# Reshaping a minibinder against a Rap1a domain protein

The target was a Rap1a immunity protein domain-containing protein from Hyphomicrobiales: MLQVKTLALASLIALSATQGYAQSQPEPSPQMAEFFAFDREAQEAFIGNGINMIGVVASQTASDIARCMNSWYSADSESQREKHAEIIDAMRRLPQYQPAAIVLAVVEKHCGKFERDE

The starting design was an 81-residue minibinder: SIKEKLKELIRLMIKIVSKEHVDEKDIKKIKKKAAEIIGETDNPFVIKFVKNLVMNFLKLIKNPETIKKILKFFLELLESL

In silico complex, binder last:
Amino acid sequence: MLQVKTLALASLIALSATQGYAQSQPEPSPQMAEFFAFDREAQEAFIGNGINMIGVVASQTASDIARCMNSWYSADSESQREKHAEIIDAMRRLPQYQPAAIVLAVVEKHCGKFERDE
Amino acid sequence: SIKEKLKELIRLMIKIVSKEHVDEKDIKKIKKKAAEIIGETDNPFVIKFVKNLVMNFLKLIKNPETIKKILKFFLELLESL
Repeated sequence: MLQVKTLALASLIALSATQGYAQSQPEPSPQMAEFFAFDREAQEAFIGNGINMIGVVASQTASDIARCMNSWYSADSESQREKHAEIIDAMRRLPQYQPAAIVLAVVEKHCGKFERDE
Repeated sequence: SIKEKLKELIRLMIKIVSKEHVDEKDIKKIKKKAAEIIGETDNPFVIKFVKNLVMNFLKLIKNPETIKKILKFFLELLESL
């Protein structure tokens, strides 16, 4: 069921069809409301550490995803800030979900979807 | 395993930030555990995660409720993945 919730997030993004910037404004989840109350430094810290943690798991279970993440989320700070901005924008469009779920969904959008425990 | 060592570090951070006051000994414990994890791996994601987690902990320790929430999110994410 937990794994289904992660996959359902990706499906819900596609089904929600919240196209373009800021058209639909669903009510934020409690966790997302807390995230939006963080200052930008804390938001980017959460996102950067979240991406790196997903990469730790990918490096052990899904090497193709890990290689993609290494290229996509490179050590360049300006590039990283662009990725953080993309994720924050996604959070604003999809505030009903948990922040970590959006981080994972954006990583999966760019680098491929995790499977169940192999 | 590295996943369990990361969980141990995060639990240590949560325990420390939940105290009424955080002293220099507490910070040394976190840095020591982090250095042990970094020294046991060549995985760049692990090294980056641990370095950034400690740095962000030290930056955000003045807002203990915020950092505690962030640490709990990471612990839950590790359990999910």

The site was mostly helical. Target Phe38, Phe46, Met53, Ile54 and Val56 formed a nonpolar stretch, bordered by acidic Glu34 and Glu41 and polar Asn49, Asn52 and Ser59. The binder covered it mainly with helices 3 and 4. All structures here were computed, so every effect on binding is a prediction rather than a measurement.

Each step modified the parent sequence, meaning the best design up to that point. Residues belong to the binder unless assigned to the target.

## Helix 3 and its preceding loop

Step 1 combined Asn43 to Asp with Phe49 to Ile, and predicted binding was flat. Asp43 kept the hydrogen bond to target Ser59, while Ile49 still lay against target Asn49, Asn52 and Met53. Both replacements appeared able to do their predecessors' jobs, and neither was kept.

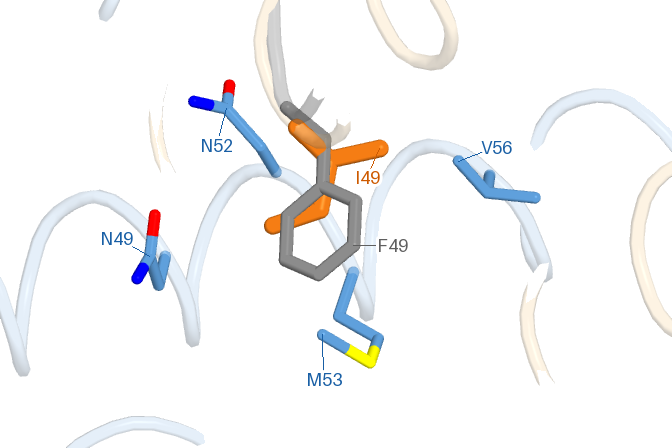
Phe49 to Ile beside target Asn49, Asn52, Met53 and Val56, with the old side chain gray, the new one orange and target residues blue. Each close-up shows one of several predicted models, with close polar atoms joined by dashes; the description keeps to bonds found in a majority of the models.

Step 2 changed Leu60 to Met, leaving the modeled interaction undisturbed. Either nonpolar side chain rested on target Ala42, and the parent sequence stayed as it was.

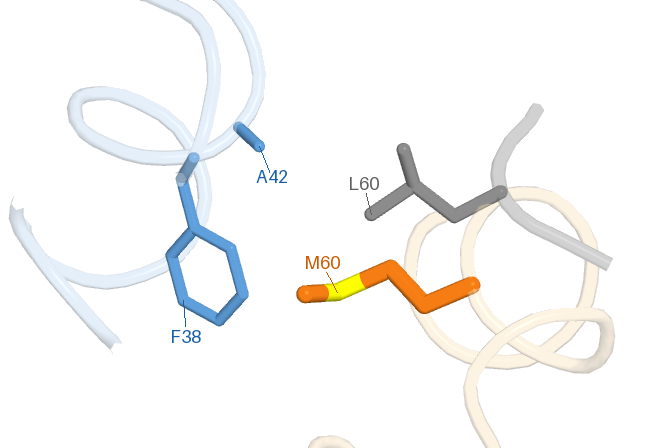
Leu60 to Met near target Phe38 and Ala42.

## Across the nonpolar stretch

With Lys3 to Ile and Phe73 to Met in step 3, predicted binding came out far stronger than for the parent sequence. Met73 retained the ring's contacts with target Gln31 and Phe46 and added target Pro99, perhaps because a flexible chain fitted there more easily. Lys3 had lacked a stable partner, whereas Ile3 grazed target Val56 and Val57, and neighboring Ile2 now met target Gln60. The credit could not be divided, and both substitutions were carried forward.

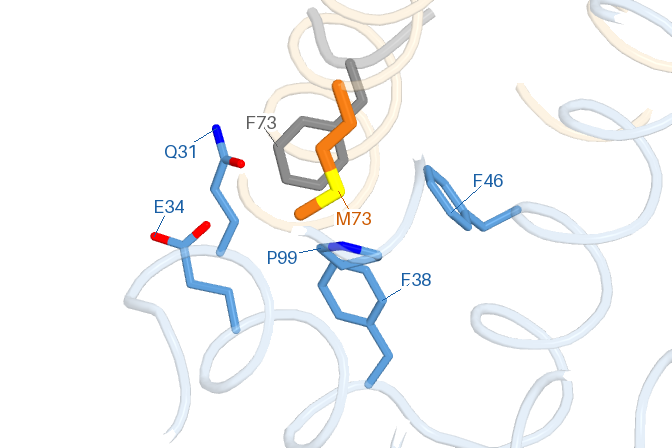
Phe73 to Met among target Gln31, Phe38, Phe46 and Pro99.

In step 4, the binder with Asn56 to Lys and Phe74 to Trp was a weaker predicted hit than the parent sequence. Lys56 leaned more fully on target Ala45, and Trp74 kept the contacts with target Phe46, Asn49 and Met53, but Met73 lost target Pro99. The larger ring may have displaced its neighbor, although the lysine could also have been responsible. The pair was dropped.

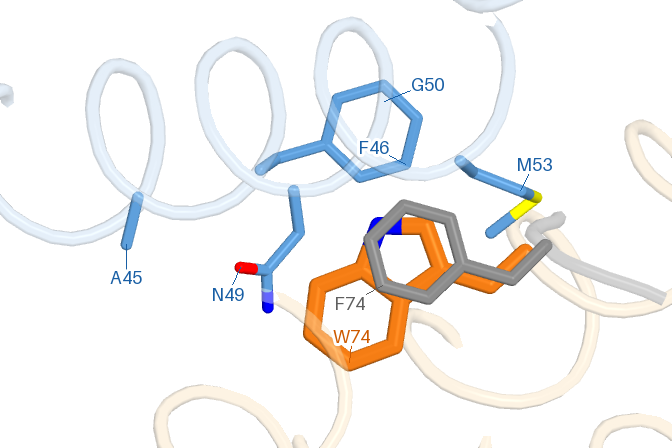
Phe74 to Trp beside target Phe46, Asn49 and Met53.

Step 5, Val46 to Phe with Asn52 to Asp, was expected to lower affinity. Phe46 kept target Val56 and reached target Gln60, while Asp52, like the original amide, only brushed target Asn49 and Asn52. These contacts did not explain the decline, and neither substitution was retained.

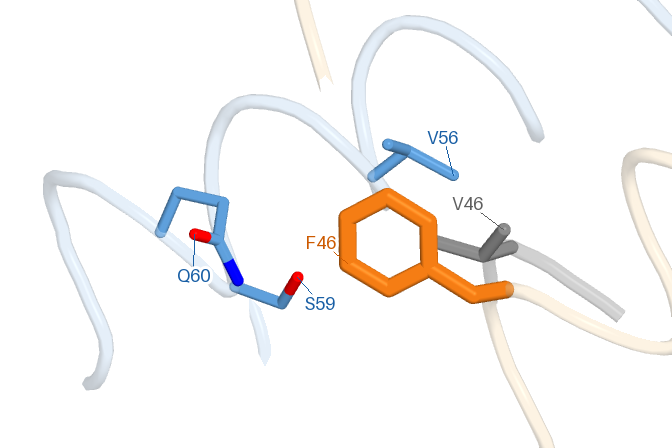
Val46 to Phe near target Val56, Ser59 and Gln60.

For Ile2 to Trp and Asn56 to Tyr in step 6, predicted binding was down. Ile2 had sat against target Gln60, but Trp2 only skimmed it and target Val56. Tyr56 settled on target Ala45, and Met73 traded target Pro99 for Phe38. One or both bulky rings may have shifted the fit, and the pair was discarded.

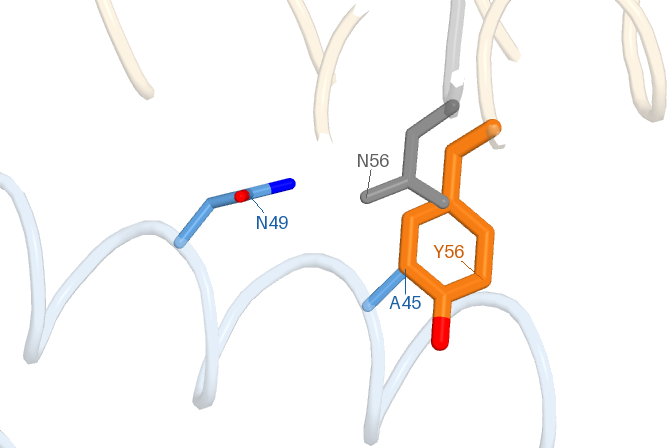
Asn56 to Tyr beside target Ala45 and Asn49.

Step 7 introduced Ile10 to Thr and Leu53 to Met, which undermined the modeled interaction. Position 10 lost its light touch on target Met53, position 53 lost its backbone hydrogen bond to target Asn49, and Ile2 left target Gln60. This suggested a looser seating of helices 1 and 3, and the parent sequence stood.

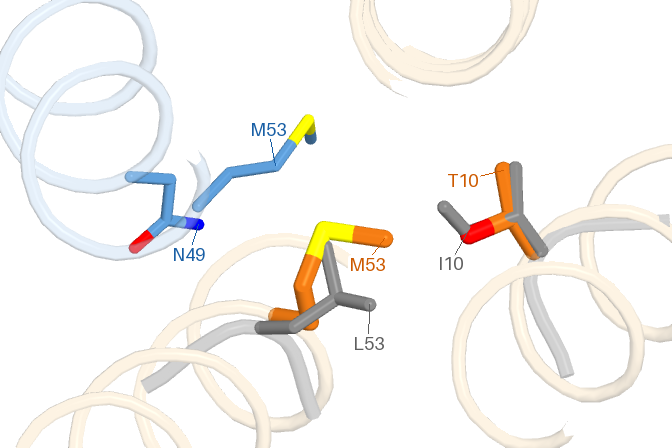
Leu53 to Met and Ile10 to Thr near target Asn49 and Met53.

## Around the edges of the site

With Glu76 to His in step 8, predicted binding came out about equal to the parent sequence. A hydrogen bond to target Gln31 gave way to a glancing contact with target Gln98. Packing on target Gln60, Pro99 and Ile54 also lapsed elsewhere, without evident cost. Glu76 stayed.

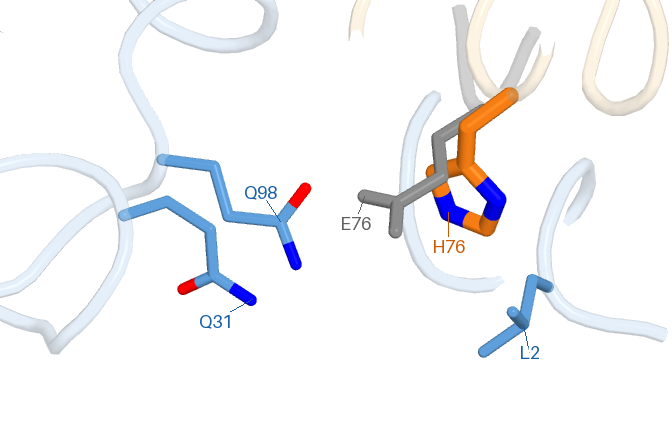
Glu76 to His near target Leu2, Gln31 and Gln98.

In step 9, the binder with Phe45 to Trp was a far stronger predicted hit. In the parent sequence, Phe45 had covered target Gly55, Val56 and Asn70, and the indole extended this to target Asn52 and Met69. Glycine leaves a helix surface open, which plausibly made room for the broader ring. Farther along, Phe49 gained target Val56, Leu60 met target Glu41, and Lys62 formed a salt bridge with that glutamate. This lone substitution earned the credit and was carried forward.

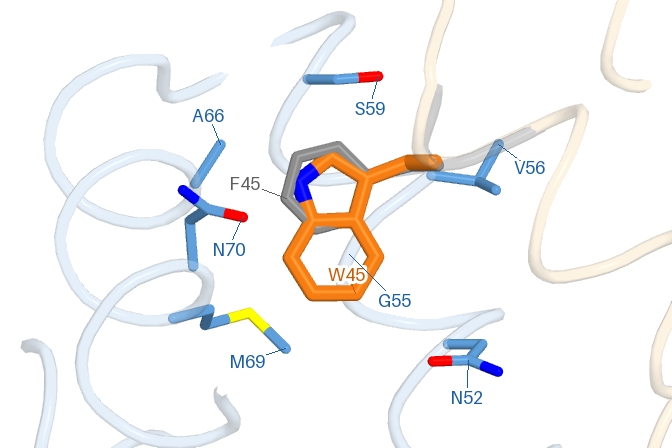
Phe45 to Trp among target Asn52, Gly55, Val56, Met69 and Asn70.

Step 10, Glu76 to Asp, was expected to leave affinity intact. The shorter acid scarcely reached target Gln31 and lost the hydrogen bond. Together with the histidine result, this suggested that the bond contributed little. The substitution was not kept.

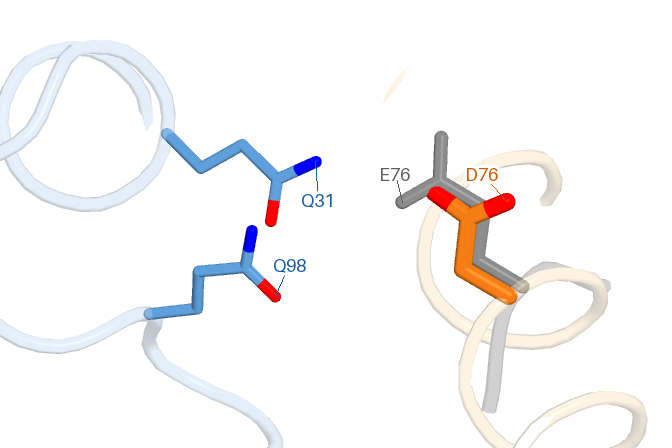
Glu76 to Asp near target Gln31 and Gln98.

For Lys48 to Ile and Lys69 to Asp in step 11, the prediction was reduced binding. Ile48 still rested on target Asn52. Lys69 had lain against target Glu34 and Phe38, whereas Asp69 put a negative charge beside that glutamate. Repulsion was a likely cause, although Asn56 and Leu60 also lost packing. A new hydrogen bond from Thr66 to target Glu34 did not compensate, and both lysines stayed.

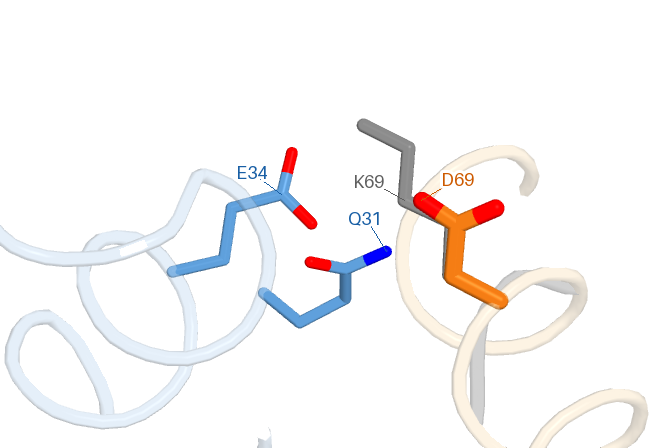
Lys69 to Asp near target Gln31 and Glu34, with the old binder superimposed on the new pose.

## Around target Asn49 and Met53

Step 12 paired Ile10 to Tyr with Asn56 to Asp, and the modeled interaction was weakened. Tyr10 engaged target Met53 more fully, and Asp56 preserved both the packing on target Ala45 and the hydrogen bond to target Asn49. The contacts offered no clear cause, though partly burying a charge can be costly. The pair was dropped.

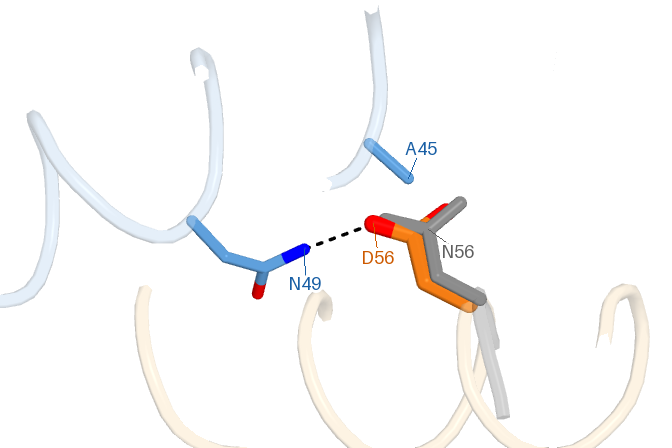
Asn56 to Asp beside target Ala45 and Asn49.

With Asn43 to Tyr and Phe49 to Tyr in step 13, predicted binding came out far weaker. Tyr43 replaced the hydrogen bond to target Ser59 with simple packing, and Lys62 lost its salt bridge. Tyr49 kept the same partners but brought a hydroxyl into a partly nonpolar patch. Either substitution could have done the damage, and neither was retained.

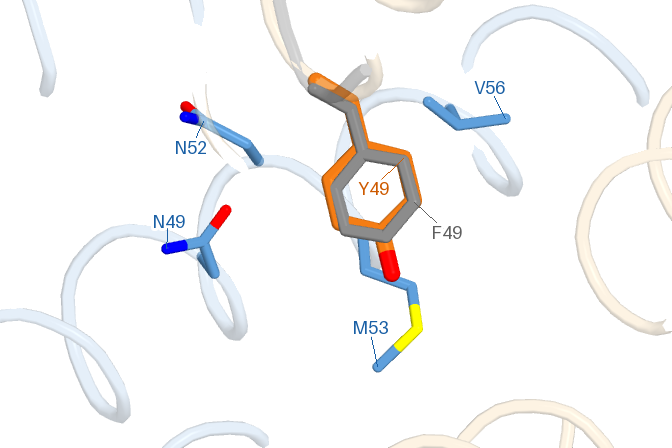
Phe49 to Tyr among target Asn49, Asn52, Met53 and Val56.

In step 14, the binder with Val46 to Thr and Leu53 to Ile was a weaker predicted hit. Ile53 sat more closely on target Asn49, but the more polar Thr46 made only faint contact with target Val56. Phe49 lost that valine too, and Asn56 and Leu60 shed packing. Poorer nonpolar coverage was a plausible cause, and the parent sequence stood.

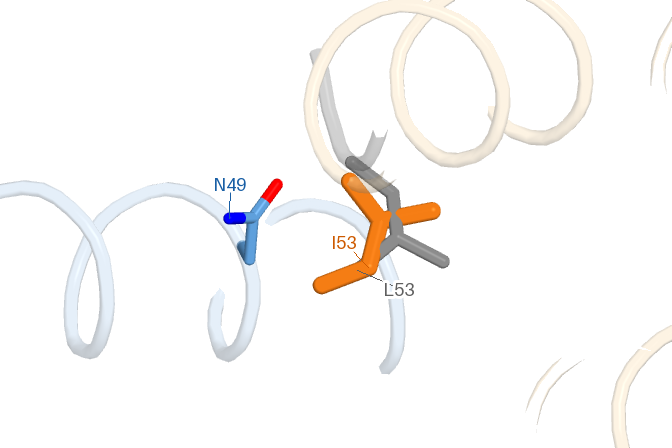
Leu53 to Ile beside target Asn49.

Step 15, Asn52 to Leu with Leu77 to Phe, was expected to raise affinity. Where Asn52 had only grazed the surface, Leu52 lay against target Gly48 and Asn49. Phe77 kept target Met53, Ile54 and Ala100, perhaps filling that space better, although Leu81 lost target Leu104. Both substitutions were carried forward, their separate contributions unknown.

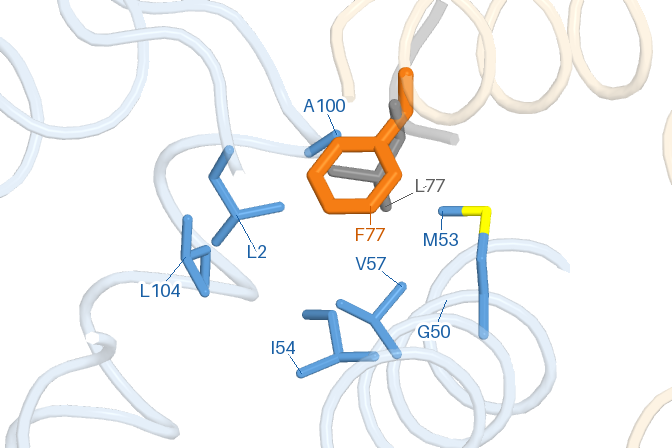
Leu77 to Phe among target Met53, Ile54, Ala100 and Leu104.

For Asn56 to Phe in step 16, predicted binding fell. The ring still covered target Ala45 but could not keep the hydrogen bond to target Asn49. That target residue also lost its backbone hydrogen bond with Phe49 and its contact with Leu53, while Leu52 left target Gly48. A small, neutral amide seemed to suit position 56, consistent with the earlier paired substitutions there. Asn56 stayed.

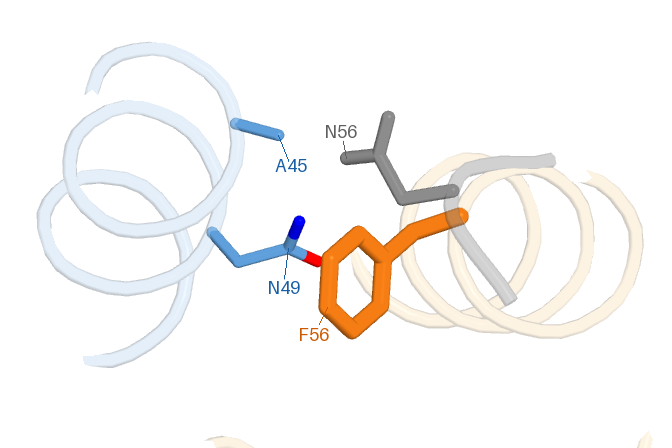
Asn56 to Phe beside target Ala45 and Asn49.

Step 17 changed Leu53 to Ile and Lys62 to Arg, leaving the modeled interaction about as strong as before. Ile53 kept target Asn49, while Arg62 gave up the salt bridge to target Glu41 and Phe49 lost target Val56. The bridge therefore looked dispensable, and Thr46 became the likelier cause of the decline in step 14. Neither substitution was adopted.

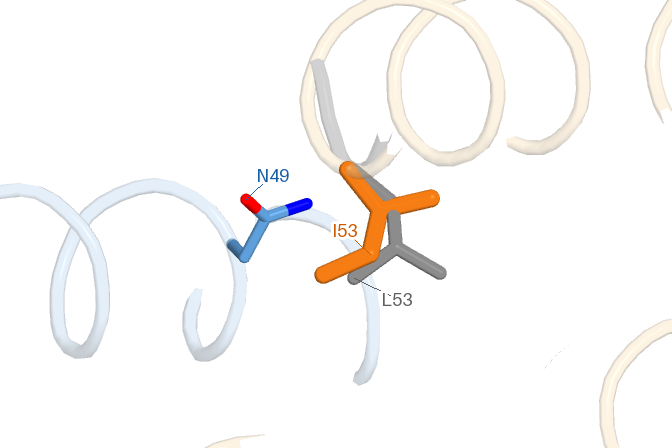
Leu53 to Ile next to target Asn49.

## The whole interface

The best design came from step 15 and carried Lys3 to Ile, Phe45 to Trp, Asn52 to Leu, Phe73 to Met and Leu77 to Phe. It was predicted to bind far better than the starting design, with a confidently modeled interface.

Its sequence was: SIIEKLKELIRLMIKIVSKEHVDEKDIKKIKKKAAEIIGETDNPWVIKFVKLLVMNFLKLIKNPETIKKILKMFLEFLESL

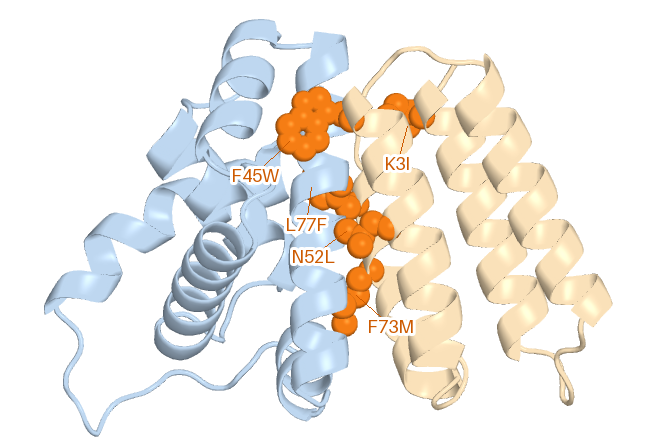
The final complex, with the target pale blue, the binder pale orange and side chains that differ from the start as orange spheres.

The predictions favored broad nonpolar coverage from helices 3 and 4. The clearest preference was for Trp45 over target Gly55, Val56 and Met69. Val46, Phe49, Ile70 and Phe74 covered the stretch from target Val56 to Phe38. Flexible Met73 with nonpolar Ile3, and aliphatic Leu52 with aromatic Phe77, were favored as pairs.

Among polar residues, the predictions favored Asn56 beside target Asn49 and, less directly, a small hydrogen-bonding residue at position 43 and lysine at 69. Positions 60, 62 and 76 tolerated the alternatives tried. The models argued against a bulky ring at 56 and, on the evidence of paired substitutions only, against a charge at 56, an acid facing target Glu34, tyrosines at 43 and 49, tryptophan at 2 or 74, and a larger or more polar residue at 46.